# Substitutions in a minibinder against a fungal stress-response A/B barrel protein

The surface this binder covers is a mix of charged and nonpolar patches. Helices supply acidic side chains and lysines, neighbouring strands add hydrophobic residues and an arginine, and a glycine-rich loop presents a pair of prolines. It belongs to a stress-response A/B barrel domain-containing protein from Mycosphaerellaceae.

Target sequence: MTTVRVTAFKVTNDADIDTMLDAYKLLAKENQKHGQRYILDVKAFREIGAQYNQGYNCVAVTQFQSAEDMKFYDEECPAHKKLKETGKGKVGPPLILFGES

Starting binder, 75 residues: QTLKEQIAEKEQWIEDMAPQLLERHKENKEIVRKIKRMYRAWKRDVKKAKKSGKSEKTVLAVVQKHVDDFTYEPM

Folding the sequences together gives this model.
């Protein structure tokens, strides 16, 4: 049983979508807990349907081994903090969804 | 959408978000203190802007800055 987190952004300027996608690629490489990568999967993409997206034009899907790892992601992970700094001022309030898979 | 409506919508979003962040981080005292400080700063800054007779455009900018701060936390 793993935890899946979907984070959708309203990225204000279209050019910043690529910036957000690059930030998630960096997250995939740099995430560490106790010196080890701990995020099971990181995917990010430009939303292309448009018809039903309610303005959410950039989507990330992250997968964690446990709720404890996701708590570390939220509260302690330096790579996630770096991603937050990159996105600051570029996005409106995110839609965040949690599931199990 | 009028400026007053935009301000009210963003203010309501912060009011909705703050308790969700507090619940999410309830076991981390430092983060809870940060969220509480952010909430108080928002209330103070908006109250000051409105009391000082600032334009609705200026009040919206103040509220938007705080929306950005609250957006940072769950990002």

Every structure and effect described here is computed from a prediction of the complex, not measured.

In the starting model, binder R24 and E27 form salt bridges with target D74 and K71, respectively, while binder H25, N28 and I31 gather around target E75. Binder W13, V67 and T71 rest on target P93. The binder's last residues, Y72 to M75, run past target K84.

Each mutant is compared with the parent sequence, meaning the best design so far. Its substitutions are carried forward only if it improves on that parent.

## M75→Q

M75→Q is predicted to diminish binding. The binder's terminal methionine nestles against target F9, K84, G87 and V91, and its backbone hydrogen-bonds to target H80. Glutamine has a similar length but a polar tip, which probably suits this largely nonpolar site less well. The mutant cannot be placed reliably on the target, and M75 stays.

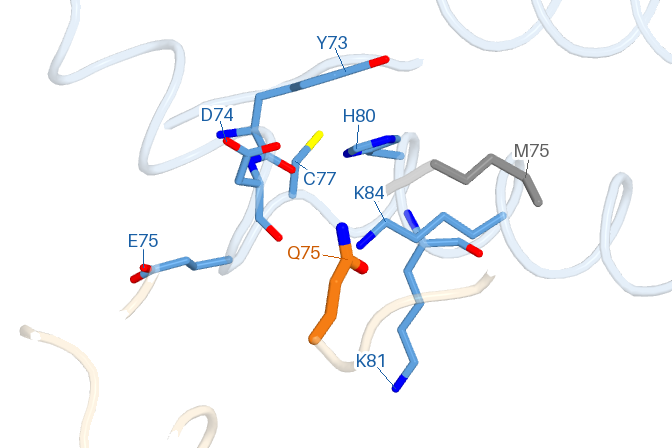
Binder M75→Q overlaid on the parent's pose, with the old side chain in gray, the new one in orange, and target Y73, D74, E75, H80, K81 and K84 in blue. In every panel, a dashed line is a polar contact in that particular model; the discussion ignores those that don't recur across predictions.

## I31→V

I31→V, in the binder's second helix, gives a predicted loss. Isoleucine leans on target E75, and valine, a carbon smaller, may cover that side chain less well. The mutant's position is too uncertain to confirm this, and the parent sequence is kept.

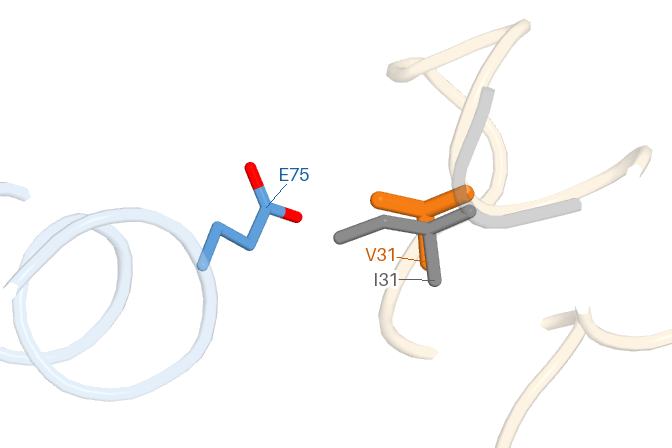
Binder I31→V beside target E75.

## E73→Y

E73→Y brings a large predicted gain. This residue in the binder's third helix hydrogen-bonds to target K84 through its backbone, whichever side chain it carries. Nearby, binder P74 takes over from T71 against target P94, and binder Y72 loses its hold on target E85. These shifts do not explain so large an effect. The mutant becomes the parent sequence.

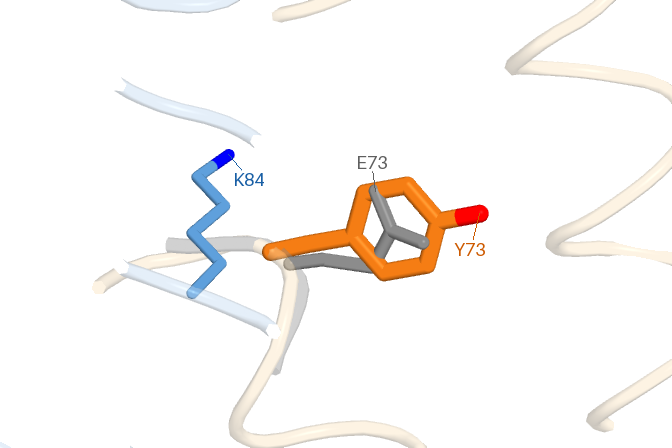
Binder E73→Y next to target K84.

## R24→I + I31→Y + D68→G

Together, R24→I + I31→Y + D68→G are predicted to diminish binding sharply. In the binder's first helix, isoleucine gives up the salt bridge from R24 to target D74 and only grazes target K71 and E75. Binder Y31 stays against target E75 and adds a hydrogen bond to its backbone, while G68 loses a faint contact with target G89 and V91.

Binder M75 also reaches target L83 but loses its backbone hydrogen bonds to target R5 and H80. The missing salt bridge is a plausible cause, though the three effects cannot be separated. None of the substitutions is kept.

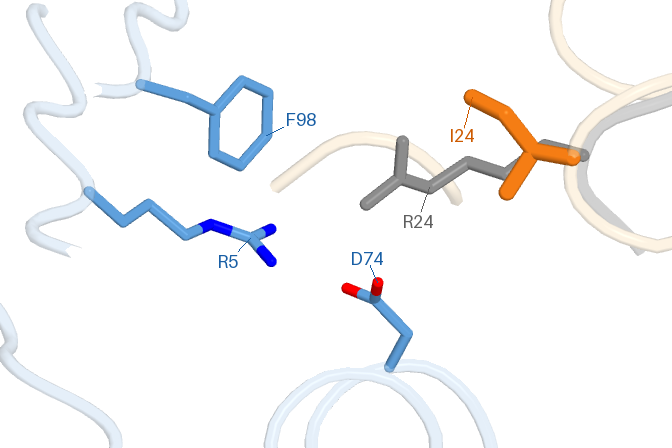
Binder R24→I with target R5, D74 and F98.

## N28→S + Y72→H + P74→L

The combination N28→S + Y72→H + P74→L yields a predicted loss. In the loop after the binder's first helix, serine seems too short to keep the hydrogen bond from N28 to target E75. Binder H72 still lies against target K84, and L74 touches target I96 as well as P94.

However, the backbone hydrogen bonds from binder positions 73 and 74 to target K84 and R5 disappear, as does the contact of binder M75 with target G87. The extra nonpolar contact may not repay these losses. The parent sequence stands.

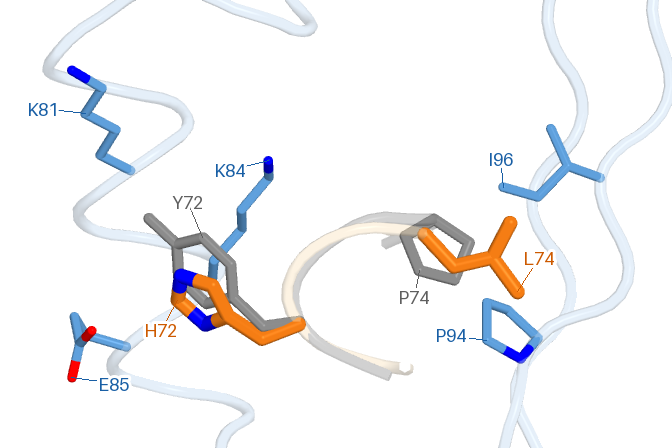
Binder P74→L and Y72→H among target K81, K84, E85, P94 and I96.

## R24→V

R24→V on its own causes a large predicted loss. Valine touches target F98 but cannot pair with target D74. Binder N28 also lets go of target E75, and binder M75 loses a backbone hydrogen bond to target R5. Both mutants at position 24 suggest that the salt bridge outweighs any repulsion from the similarly charged target R5, so the binder keeps its arginine.

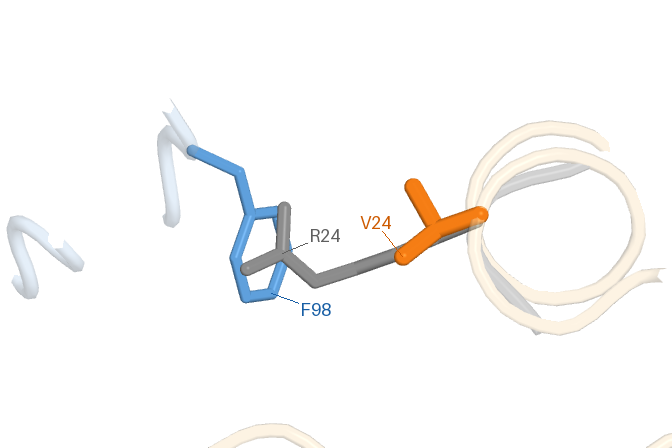
Binder R24→V near target F98, with the parent overlaid on the mutant's pose.

## Y72→D

Y72→D is predicted to diminish binding greatly and is discarded. The tyrosine, in the binder's third helix, lies along target K84. An acid might seem a natural partner for lysine, but much of a lysine is hydrocarbon, which a broad ring probably covers better. Target E85 could also repel the aspartate. No dependable arrangement of the complex emerges to test either idea.

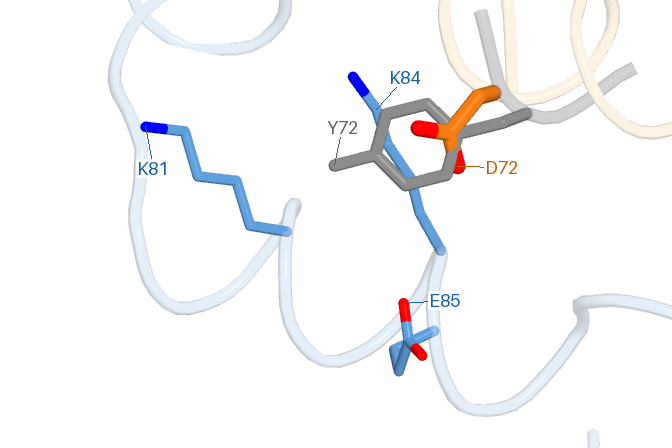
Binder Y72→D with target K81, K84 and E85.

## Y72→M

With Y72→M, the result is a predicted loss, milder than with aspartate. Methionine contacts target K84, E85 and K88, and the backbone hydrogen bond to K84 moves from binder position 73 to 72. A flexible nonpolar chain appears to replace the ring only in part, even though it touches more of the target. Tyrosine remains.

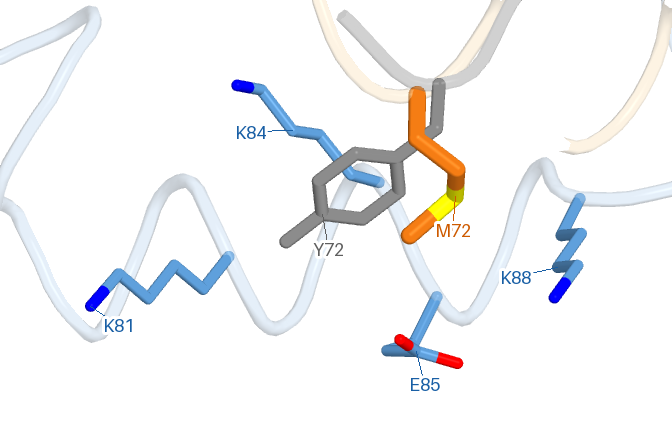
Binder Y72→M alongside target K81, K84, E85 and K88.

## W13→D

W13→D is predicted to boost binding substantially. In the binder's first helix, aspartate touches target P93 just as tryptophan does. Binder M17 now reaches that proline too, and binder Y72 regains contact with target E85. Removing the bulky ring may let the helix settle more closely against the target loop. The new parent sequence carries D13 and Y73.

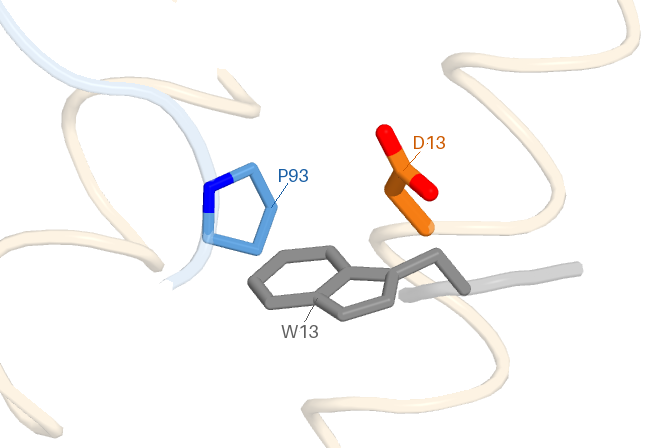
Binder W13→D beside target P93.

## H25→Y + N28→K + M75→D

H25→Y + N28→K + M75→D produces a large predicted loss. It replaces the binder side chains that hydrogen-bond to target E75 and puts a charge where methionine meets target F9 and V91. Any of these could be costly, but the prediction leaves the binder's placement unresolved. All three are dropped.

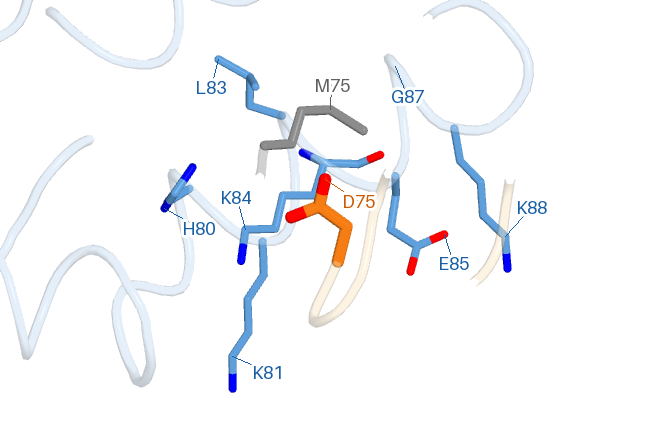
Binder M75→D overlaid on the parent's pose, amid target H80, K81, L83, K84, E85, G87 and K88.

## H66→Y

H66→Y leaves predicted binding essentially unchanged. Neither side chain at this position in the binder's third helix makes lasting contact with the target, which likely explains the indifference. The parent sequence retains histidine.

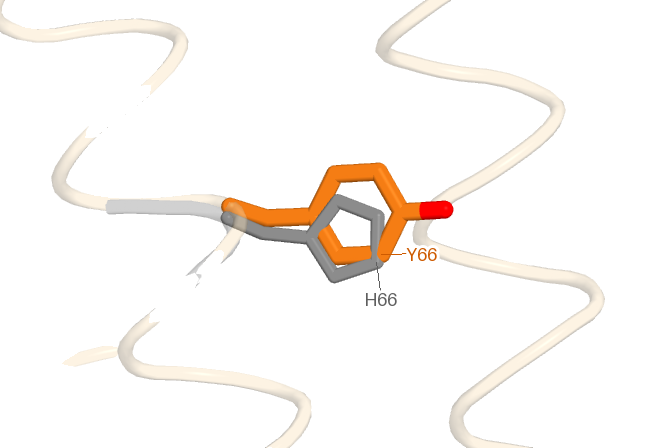
Binder H66→Y, with no target residue near enough to draw.

## H25→F

For H25→F, the predicted loss is large. The binder's histidine both rests on target E75 and hydrogen-bonds to it. Phenylalanine preserves a ring but has no donor for the carboxylate, a likely cost, although the mutant's modelled position is too doubtful to inspect. The substitution is not kept.

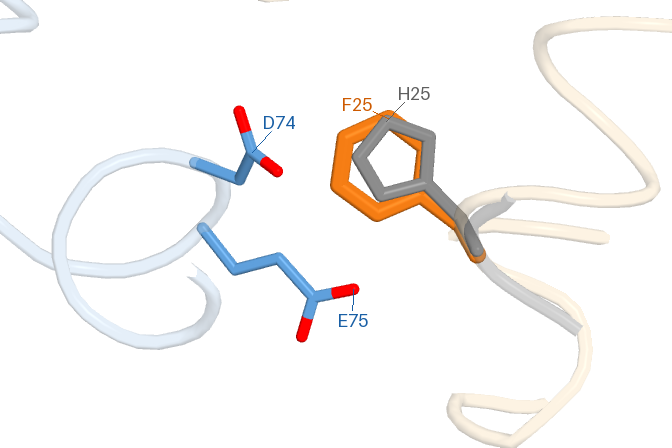
Binder H25→F overlaid on the parent's pose, near target D74 and E75.

## E27→L

E27→L is predicted to diminish binding severely. From its loop in the binder, glutamate forms a salt bridge with target K71, whereas leucine offers the lysine's amino group neither a charge nor a hydrogen bond. That may be why the mutant finds no well-defined place on the target. E27 stays.

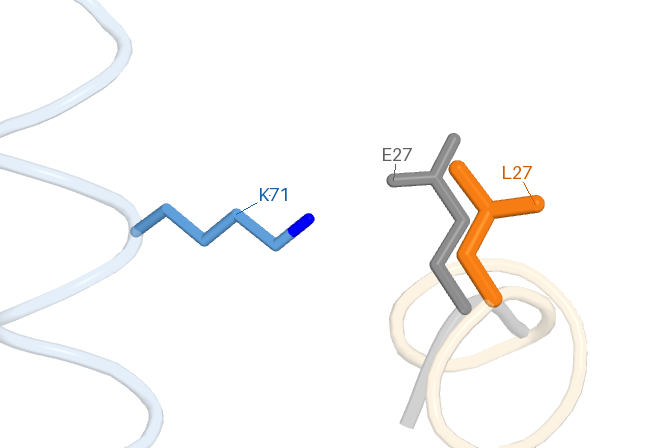
Binder E27→L overlaid on the parent's pose, next to target K71.

## M38→L + Y73→E + P74→V

M38→L + Y73→E + P74→V delivers a predicted gain. Position 38, in the binder's second helix, has no stable target contact before or after. Binder position 73 returns to its original glutamate and only brushes target K84, while V74 keeps proline's contact with target P94. Both positions lose their backbone hydrogen bonds to the target.

Elsewhere, binder R24 and H25 close up against target D74, and binder T71 meets target P93. A better overall fit may account for the gain, but no single substitution can take the credit. This mutant becomes the parent sequence, with D13 retained.

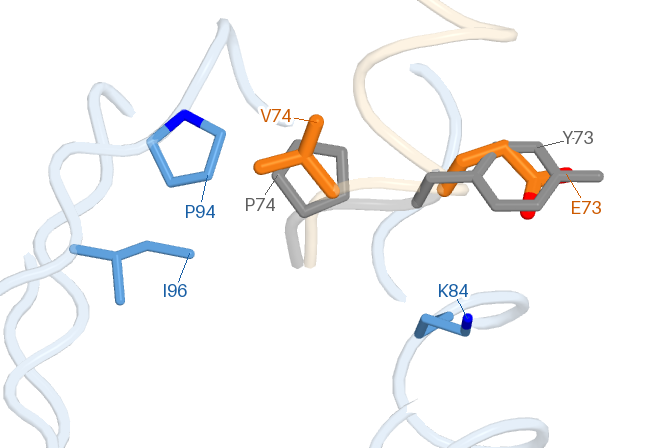
Binder P74→V and Y73→E with target K84, P94 and I96.

## K29→P + V74→M + M75→I

K29→P + V74→M + M75→I makes no appreciable difference to predicted binding. Binder position 29 stays off the interface, and M74 keeps the contact with target P94. Binder I75 preserves the backbone hydrogen bonds to target R5 and H80 and sits against F9, K84, G87 and V91, suggesting that another hydrophobic residue can serve here.

Binder E73 regains a backbone hydrogen bond to target K84, but binder R24 now lies near that like charge and T71 leaves target P93. These changes may cancel out, and the parent sequence is unchanged.

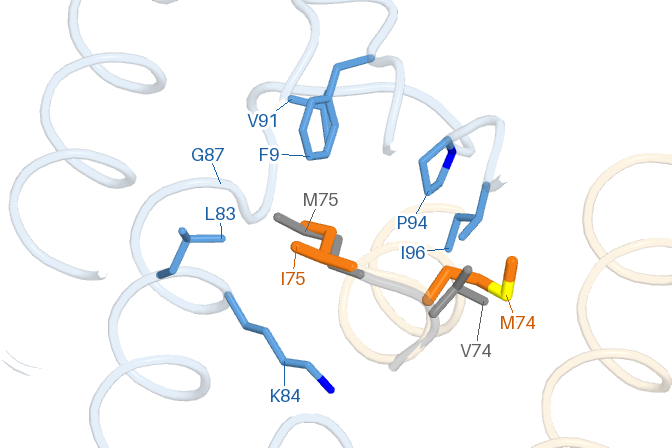
Binder M75→I and V74→M among target F9, L83, K84, G87, V91, P94 and I96.

## E27→Q + V67→S + D68→N

After E27→Q + V67→S + D68→N, predicted binding is about the same. Binder Q27 replaces the salt bridge to target K71 with a hydrogen bond. Set beside the leucine mutant, this suggests that a polar partner for the lysine matters more than a full charge. Binder S67 has less contact with target P93 than valine does, and position 68 remains at the fringe, near target G89. None is carried forward.

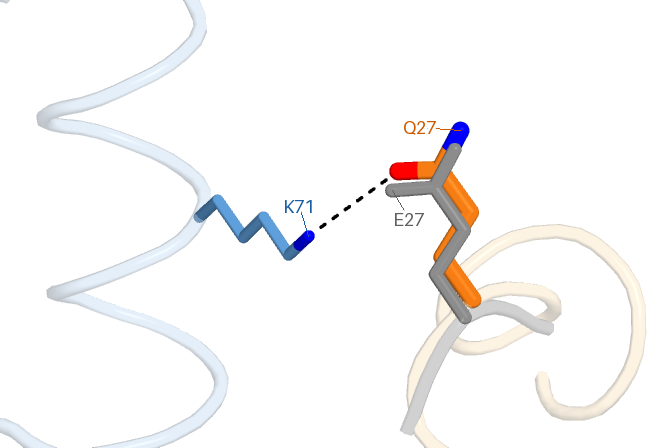
Binder E27→Q beside target K71.

## M17→V

M17→V leads to a predicted loss. Methionine extends from the binder's first helix onto target P93, which the shorter valine hardly reaches. A new contact between binder T71 and target G92 apparently does not compensate, and the mutant is set aside.

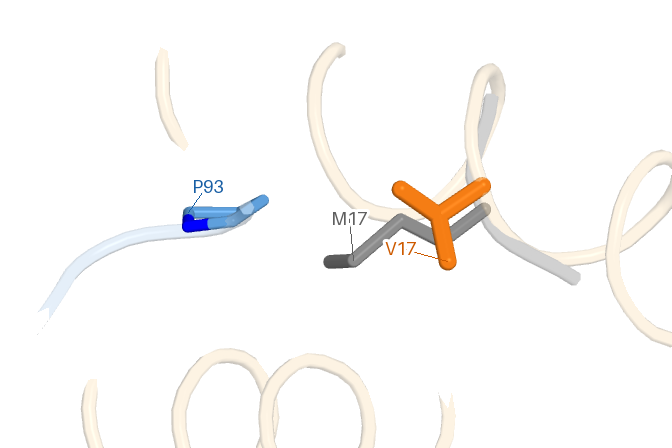
Binder M17→V near target P93.

## H25→F + I31→A + D69→H

The mutant H25→F + I31→A + D69→H is predicted to diminish binding. Binder F25 lies against target D74 and E75 but lacks histidine's hydrogen bond. Binder A31 no longer reaches target E75, and H69 forfeits the salt bridge from D69 to target K88. Each could contribute, despite a new contact between binder V74 and target I96. The parent sequence holds.

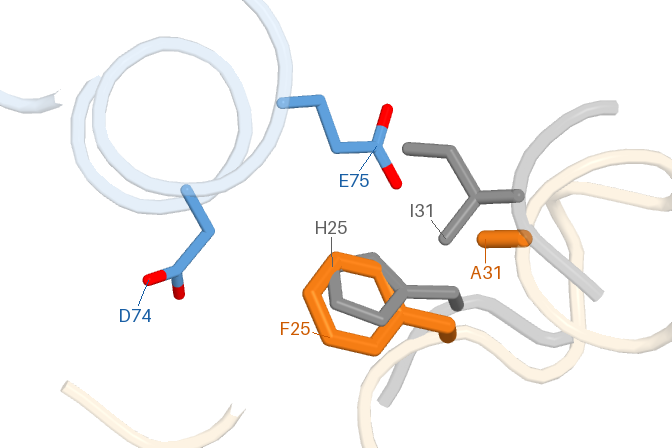
Binder H25→F and I31→A with target D74 and E75.

## M17→R

M17→R results in a predicted loss and is not adopted. Arginine hydrogen-bonds to the backbone of target P94 but gives up methionine's contact with P93. Taken with the valine mutant, this implies that covering the proline ring with a long nonpolar side chain is worth more here than an added hydrogen bond.

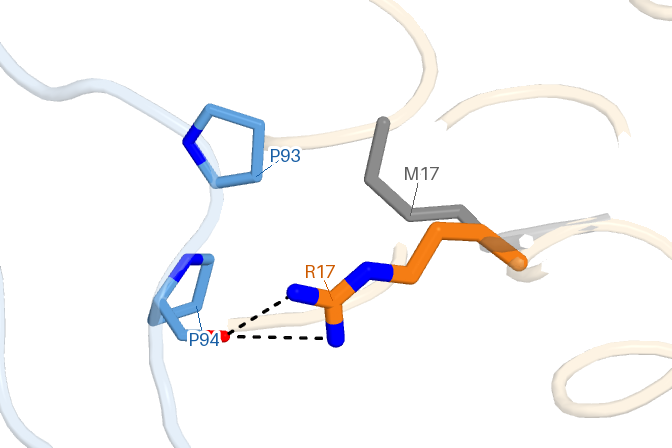
Binder M17→R next to target P93 and P94.

## The resulting design and what the target wants

The best design carries W13→D + M38→L + P74→V, with position 73 back at glutamate. It shows a large predicted gain over the start, and its interface is modelled with confidence.

Final sequence: QTLKEQIAEKEQDIEDMAPQLLERHKENKEIVRKIKRLYRAWKRDVKKAKKSGKSEKTVLAVVQKHVDDFTYEVM

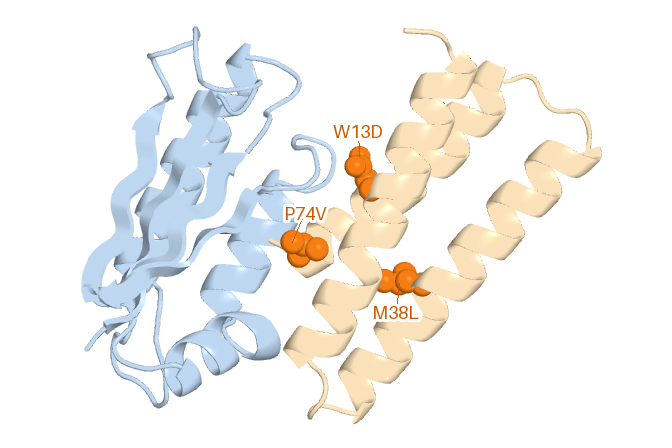
The final complex, with the target in pale blue, the binder in pale orange, and the side chains that differ from the start as orange spheres.

Opposite target K71, D74 and E75, the predictions favor matched polar partners. These are arginine at binder position 24, hydrogen-bonding histidine at 25, and glutamate or possibly glutamine at 27. Isoleucine at 31 is preferred to valine. Binder N28 also looks worth keeping, though it is only ever changed in combination. Nonpolar replacements at 24, 25 and 27 are best avoided.

Over target P93 and P94, the models favor close nonpolar contact without excess bulk. Binder position 17 does best with methionine, and 13 does much better with the small aspartate than with tryptophan. Valine fits at 74, although its contribution is never isolated.

Around target K84 and F9, the predictions favor tyrosine at binder position 72 and a hydrophobic residue at 75, either methionine or perhaps isoleucine. They argue against aspartate at 72 and against a polar or charged side chain at the binder's C-terminus.